The starting design was a 121-residue nanobody that sat against the protein component of ribonuclease P from Alphaproteobacteria, with its CDR3 laid along a target strand and the neighboring helices. All structures and effects on binding described here were computed by a structure prediction model, not measured.

Target: MDRLRQRADFVAAASGPRMASPAFVVQSRPRDDAGPVRVGFTVTKKVGTATERNRVRRRLRELVKRLDVISMRPHHDYVIVGRRAALDRGFETMFNDLRSALSRLERQTPRQPSDPKPHANSRTRSSE

Starting nanobody: QWQLVESGGGLVQAGGSLRLSCTASGRTSDILGSGWYRQTAGNEREWVAFIYRNGRIDYADSVKGRFTISRDNAKNTVYLQMNSLKPEDTAVYYCARYVLRDDNYFGHWYWGQGTPVTVSS

A model of the two together, with the target as the first chain:
Amino acid sequence: MDRLRQRADFVAAASGPRMASPAFVVQSRPRDDAGPVRVGFTVTKKVGTATERNRVRRRLRELVKRLDVISMRPHHDYVIVGRRAALDRGFETMFNDLRSALSRLERQTPRQPSDPKPHANSRTRSSE
Amino acid sequence: QWQLVESGGGLVQAGGSLRLSCTASGRTSDILGSGWYRQTAGNEREWVAFIYRNGRIDYADSVKGRFTISRDNAKNTVYLQMNSLKPEDTAVYYCARYVLRDDNYFGHWYWGQGTPVTVSS
Repeated sequence: MDRLRQRADFVAAASGPRMASPAFVVQSRPRDDAGPVRVGFTVTKKVGTATERNRVRRRLRELVKRLDVISMRPHHDYVIVGRRAALDRGFETMFNDLRSALSRLERQTPRQPSDPKPHANSRTRSSE
Repeated sequence: QWQLVESGGGLVQAGGSLRLSCTASGRTSDILGSGWYRQTAGNEREWVAFIYRNGRIDYADSVKGRFTISRDNAKNTVYLQMNSLKPEDTAVYYCARYVLRDDNYFGHWYWGQGTPVTVSS
């Protein structure tokens, strides 16, 4: 994976819609391609020690793995930004927070009739 | 460490059916979802169907009502039943598994080698 593309993709998600909760922030952005859904995690050094950051990442990953009927849209990036509270906040509470955040993001980002087509790489997309 | 074995492609007449399967070897505990994508010559790979860990299913509009994705977790296998096939369904079909990571990166996509499907008119 090209590290420069990864950094740019995280920056793009940070500029998109977001929903905060005590233990994390969920960021999302649509992509203008036919690529698959992607999920990323960000836990910065200000959250704590390396061990603490690893614990936060692990707990956030388990929340996403447990995600039930709440969906992530195809052709979207989702970034979950960990906060220090994720070290100790109850797992069921964080799970309900995540479901709520994703549901609220979905209401803010309605499906567009002009969602990417197989040839959406053209600079002119008149059907938008 | 991850290997995806695809099968079920081939040549079929319009209106016919095919069933693709994709069996993964290796650890599956971090899979968020699995899906099928397809690619025609000269075009980018396009999404067809995706099944999430929790059982939710999404389809591309072009295949809704004709294709059915399913899975057998005990066999670590994902299926794509393709009915009422049309010539425009002709493509190389790729199995995909999205696996979460434990670092500050987006998850990793594992892809099969692709299974050709040809629908003759």

Residues are numbered sequentially along each chain, without an antibody scheme. In the binder's CDR3, Phe106 lay between a target helix and strands, Leu100 rested on another helix, and Tyr98, Asn104, Gly107 and Trp109 hydrogen-bonded to the target's backbone between Val37 and Val43. In CDR1, Asp30 formed a salt bridge with target Arg61. Each design below added one mutation to the best sequence so far, called the parent sequence.

When Y105G was introduced into CDR3, the predicted complex was far weaker. Tyr105 had hydrogen-bonded to target Arg3 and leaned against Gln6, and with glycine there the binder could not be placed reliably. In this background, the loop may have depended on those contacts or tolerated the added flexibility poorly.

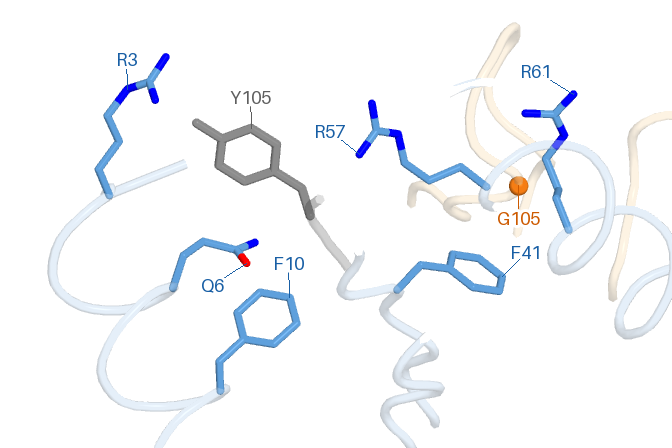
Y105G laid onto the parent's pose near target Arg3, Gln6 and Phe41, with the old side chain in gray, the new residue in orange and target residues in blue. Dashes in these pictures mark polar contacts in a single prediction; the description keeps to bonds found in a majority of the models.

The N54G mutant, altered in CDR2, looked like a large improvement in the predictions and became the parent sequence. Neither asparagine nor glycine held a steady contact with the target, but the pose shifted. Binder Tyr52 settled against target Val37, while binder Trp109 let go of that valine and Tyr98 lost its packing against target Val39. Glycine may have allowed a backbone turn that reseated CDR2, although the contacts alone do not establish this.

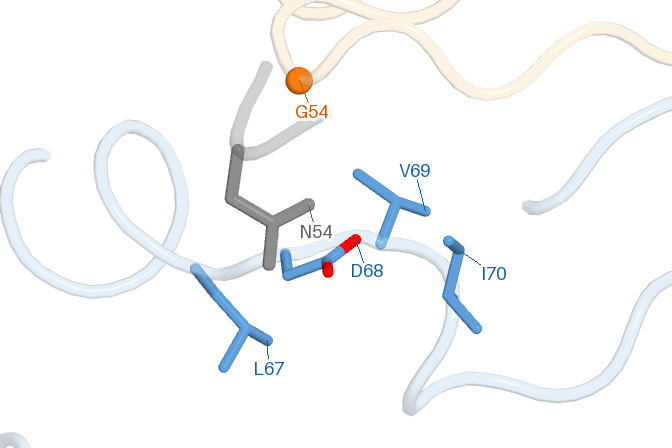
N54G beside target Leu67, Asp68, Val69 and Ile70.

R101P in CDR3 was expected to lower affinity sharply. Arg101 had only grazed target Phe41 and Arg61, yet the proline design had no dependable binding mode. Proline restricts the backbone and removes its amide hydrogen, but the loss of arginine itself may have mattered as much.

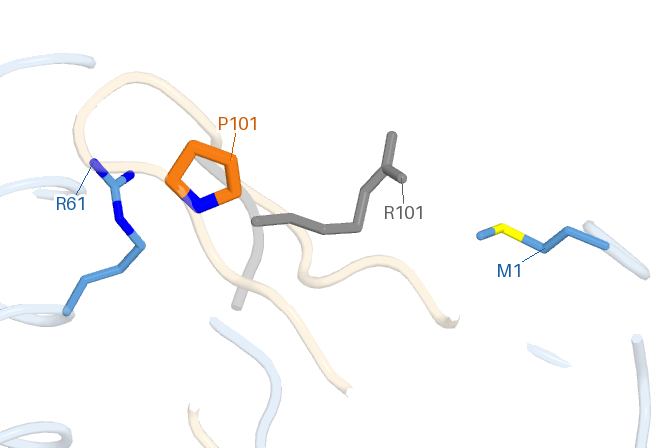
R101P superimposed on the parent's pose, with target Met1 and Arg61.

With Y52V in CDR2, the modelled complex was much weaker. Tyr52 had covered target Pro36, Val37 and Val69 and hydrogen-bonded to the Val37 backbone, whereas the mutant's placement was uncertain. Valine is nonpolar like this patch, but probably lacked the reach, and its side chain cannot form a hydrogen bond.

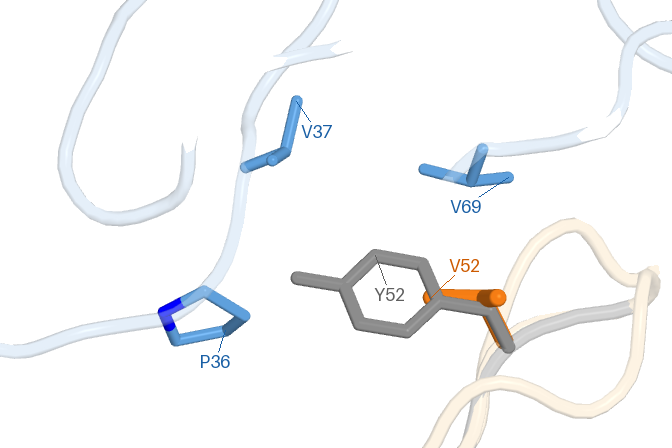
Y52V laid onto the parent's pose beside target Pro36, Val37 and Val69.

The L100W mutant looked like a long step backward in predicted binding. Leu100 of CDR3 had fitted against Arg61, Val64 and Lys65 on a target helix, where a valine and the aliphatic stems of basic residues offer a nonpolar surface. No convincing pose emerged with tryptophan, which suggests that its rings were too bulky for the site.

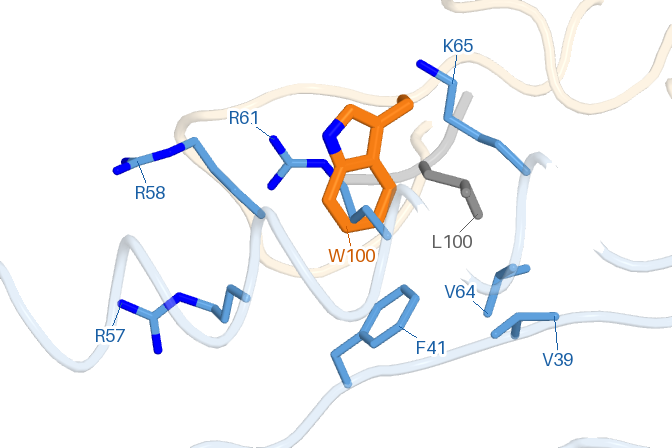
L100W overlaid on the parent's pose, with target residues including Arg61, Val64 and Lys65.

F106Y in CDR3 was expected to cost a great deal of affinity. Phe106 had been enclosed by target Gln6, Asp9 and Phe10 from a helix and by Arg38, Val39, Gly40, Asp77 and Val79 from the strands. Adding a hydroxyl left the model unsure where the binder belonged. The pocket presumably lacked either room or a hydrogen-bonding partner for that group.

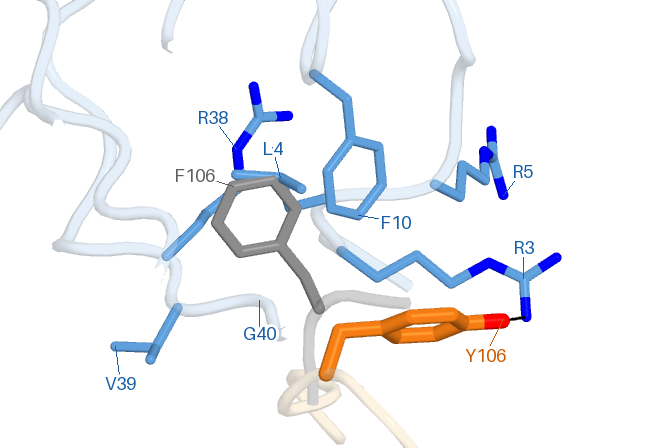
F106Y among target residues including Phe10, Arg38, Val39 and Gly40.

When D103S was made in CDR3, the computed interaction was far weaker. Asp103 had only brushed target Phe41 and Arg57, too little to explain why the serine design lacked a reliable pose. The carboxylate may have supported the loop's shape or been attracted to the basic surface nearby.

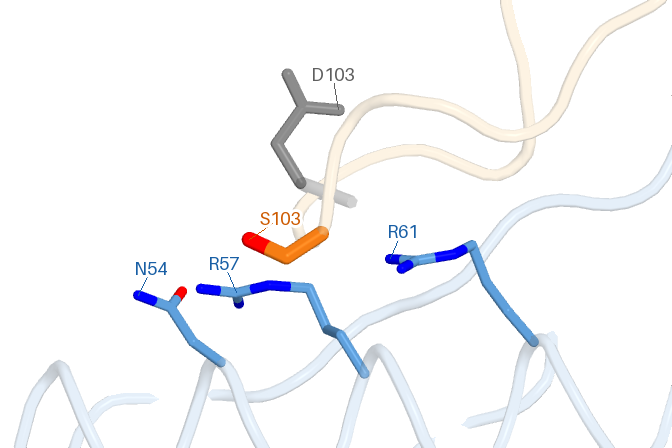
D103S placed on the parent's pose near target Asn54, Arg57 and Arg61.

The R101K mutant appeared to be a major setback for predicted binding. Lysine kept the charge and a glancing contact with target Arg61, but no longer reached Phe41. Binder Leu100 gained contact with that phenylalanine, while the backbone of binder Asp102 lost a hydrogen bond to target Arg57. Positive charge alone was apparently no substitute for arginine.

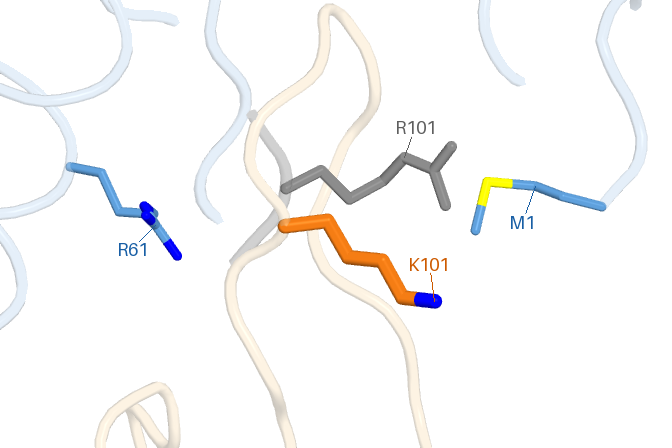
R101K with target Met1 and Arg61.

D103W in the binder was predicted to reduce affinity severely. The light contacts of Asp103 with target Phe41 and Arg57 gave way to an uncertain placement of the whole nanobody. Since a large aromatic residue and a small polar one both fared badly, the loss of aspartate seemed a likelier cause than size.

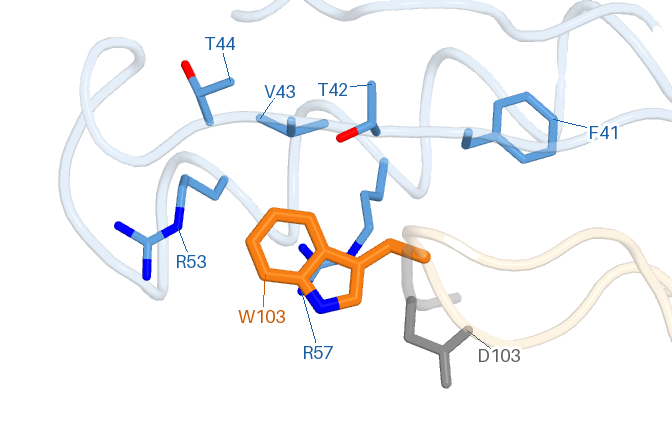
D103W near target Phe41, Thr42, Val43 and Arg57.

When Y52M was introduced, the predicted complex was much looser. The contacts of Tyr52 with target Pro36, Val37 and Val69 were not replaced by any well-defined arrangement. Methionine reaches farther than valine, so nonpolar length seemed insufficient without the ring or its hydroxyl.

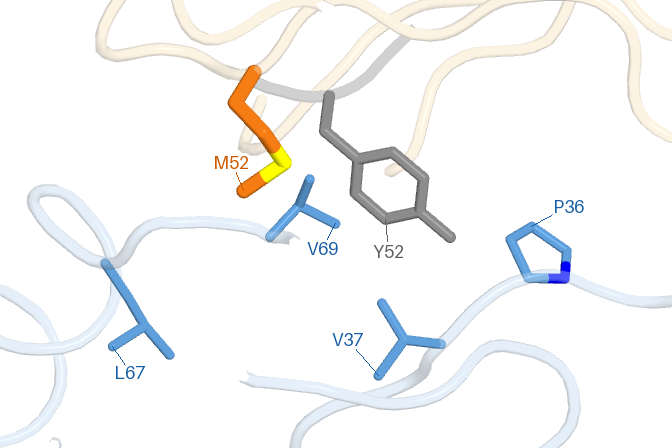
Y52M beside target Pro36, Val37, Leu67 and Val69.

The R101V mutant looked far poorer than the parent sequence in computed binding. Valine still skimmed target Arg61, and binder Trp109 regained its hydrogen bond to target Val37. However, binder Tyr52 lost its packing against that residue, and binder Asp102 and Asn104 lost their respective hydrogen bonds to target Arg57 and Val43. The effects of replacing arginine appeared to spread along CDR3 and beyond.

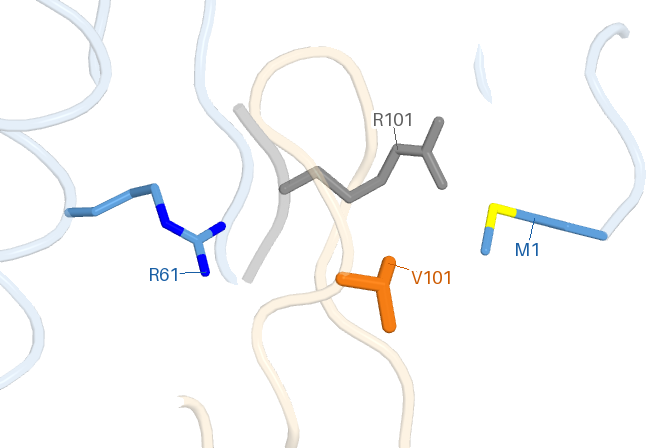
R101V with target Met1 and Arg61.

R101D was expected to weaken binding greatly. The pose shifted, with target Arg61 now engaging the binder's Asp101 backbone and forming a salt bridge with its Asp102, and binder Tyr105 pairing with the backbone of target Phe41. In exchange, Asp102 lost its hydrogen bond to target Arg57, and binder Asn104 lost those to target Val43 and Arg57. The new interactions apparently could not offset the disturbance of the loop.

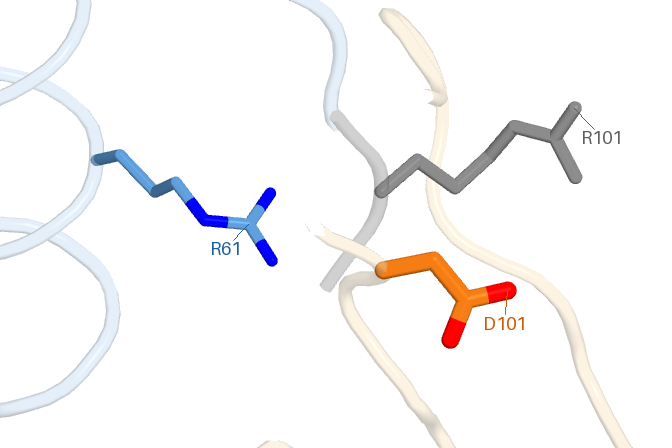
R101D and target Arg61, with the parent binder laid onto the new pose.

With N104D in CDR3, the modelled complex was far weaker. Asn104 had lain against target Thr42 and hydrogen-bonded to Arg57 and the Val43 backbone. Aspartate might seem suited to a neighboring arginine, but it yielded no trustworthy pose, possibly because it cannot donate a hydrogen bond as the amide can.

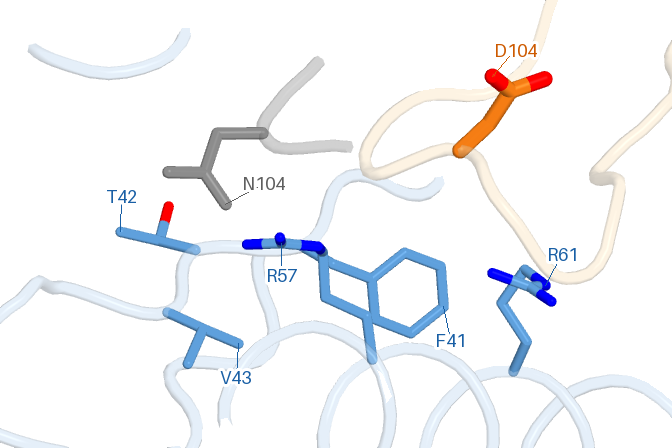
N104D overlaid on the parent's pose near target Thr42, Val43 and Arg57.

The Y98R mutant looked like a large step backward in the predictions. Tyr98 of CDR3 had rested against target Arg38 and hydrogen-bonded to the Val39 backbone, whereas the arginine design could not be positioned with confidence. Exchanging the ring for a positive charge beside another arginine probably traded packing for repulsion.

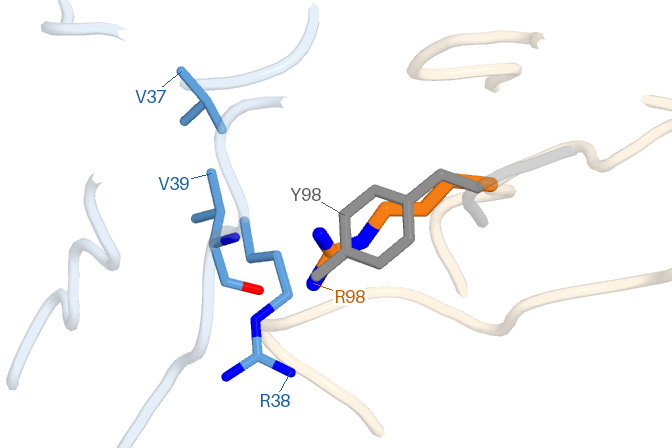
Y98R laid onto the parent's pose beside target Val37, Arg38 and Val39.

W109D in CDR3 was expected to raise affinity, and this design became the parent sequence. Trp109 had retained contact only with target Pro36, and aspartate made no lasting contact. Elsewhere, binder Leu32 met target Val39 and binder Arg56 met target Val69, so removing the bulky ring may have let CDR1 and CDR2 settle closer. The hydrogen bond from binder Asp102 to target Arg57 disappeared here too, suggesting that its loss alone did not explain the Arg101 mutants.

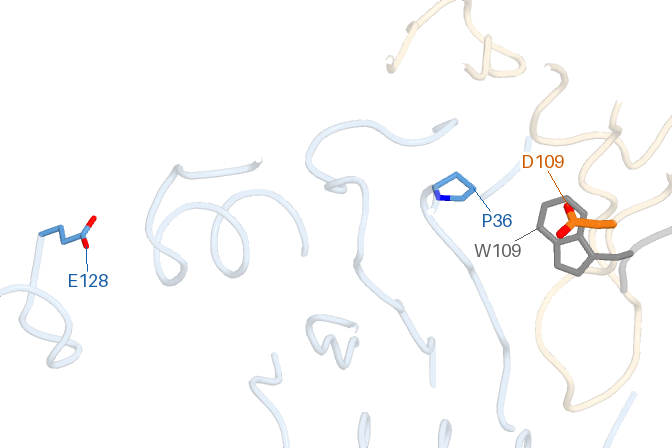
W109D with target Pro36 and Glu128.

When Y52T was introduced into this parent sequence, the predicted complex was much weaker. Tyr52 had still bridged target Val37 and Val69 and hydrogen-bonded to the Val37 backbone, and threonine left the pose unresolved. A hydroxyl on so short a side chain presumably could not span the same distance.

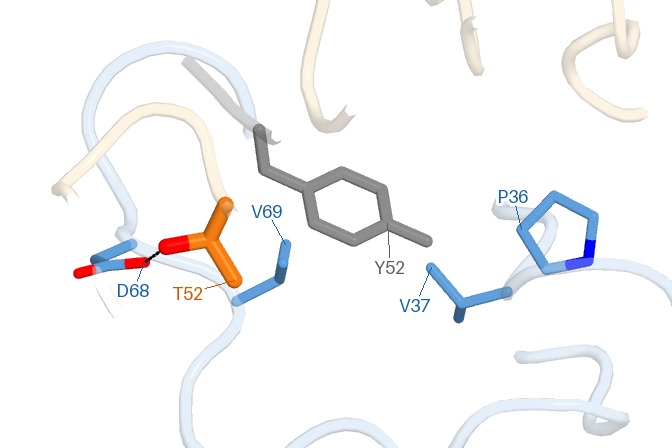
Y52T near target Pro36, Val37, Asp68 and Val69.

The Y105G mutant, now made alongside N54G and W109D, looked like an improvement in predicted binding and was kept. Tyr105 had by then lost its hydrogen bond to target Arg3 and only leaned on Gln6. Gly105 instead formed a main-chain hydrogen bond with target Phe41. Binder Tyr37 and Asn104 gained packing against target Pro36 and Thr42, respectively, and the backbone of binder Arg101 bonded to target Arg61. The mutation that had been so costly at the start may have helped here because the tyrosine had less to contribute and glycine let the reseated loop approach the strand.

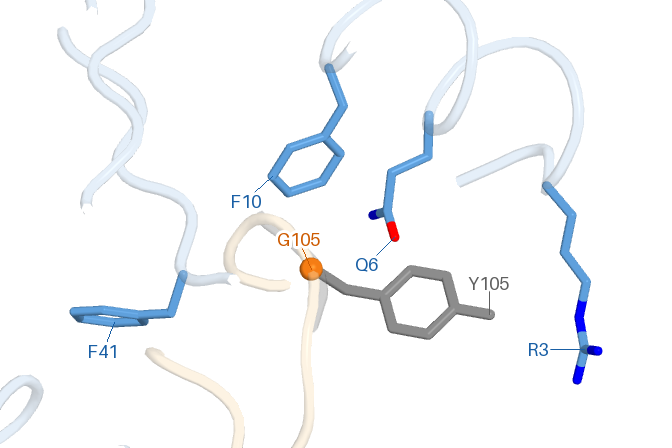
Y105G with target Arg3, Gln6, Phe10 and Phe41.

The best design of the series thus carried N54G, Y105G and W109D. It ranked far above the start in predicted binding, and its interface was modelled with confidence.

Final nanobody: QWQLVESGGGLVQAGGSLRLSCTASGRTSDILGSGWYRQTAGNEREWVAFIYRGGRIDYADSVKGRFTISRDNAKNTVYLQMNSLKPEDTAVYYCARYVLRDDNGFGHDYWGQGTPVTVSS

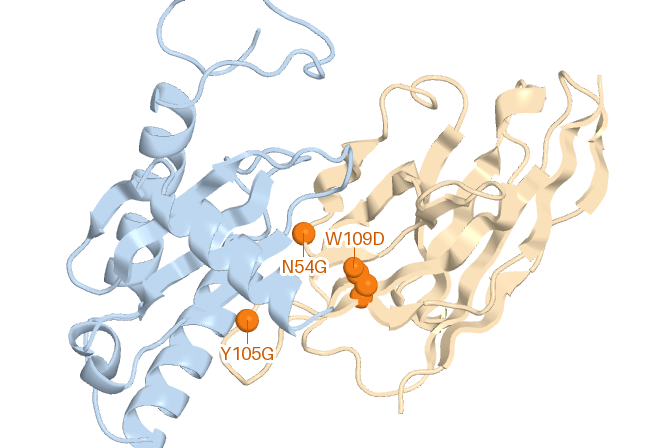
The whole final complex, with the target in pale blue, the binder in pale orange and the side chains that differ from the start as orange spheres.

Against this target, the predictions favored a CDR3 that hydrogen-bonded to the target's backbone from Val39 to Val43, using the side chains of Tyr98 and Asn104 and the main chain of Gly105 and Gly107. They favored an unsubstituted phenyl ring at binder position 106 for the pocket between helix and strands, and a compact aliphatic residue at 100 for the helix around target Val64. Binder position 52 called for the ring, reach and hydroxyl of tyrosine, while binder Asp30 and Asp102 complemented target Arg61 in the final model.

The predictions also favored glycine at binder position 54 and aspartate over tryptophan at 109, with glycine at 105 helping only in the design that already had both. They disfavored extra bulk at 100 or 106, a positive charge at 98, a negative charge at 104, and every replacement tried for Tyr52, Arg101 and Asp103, even though the last two scarcely touched the target when they were mutated.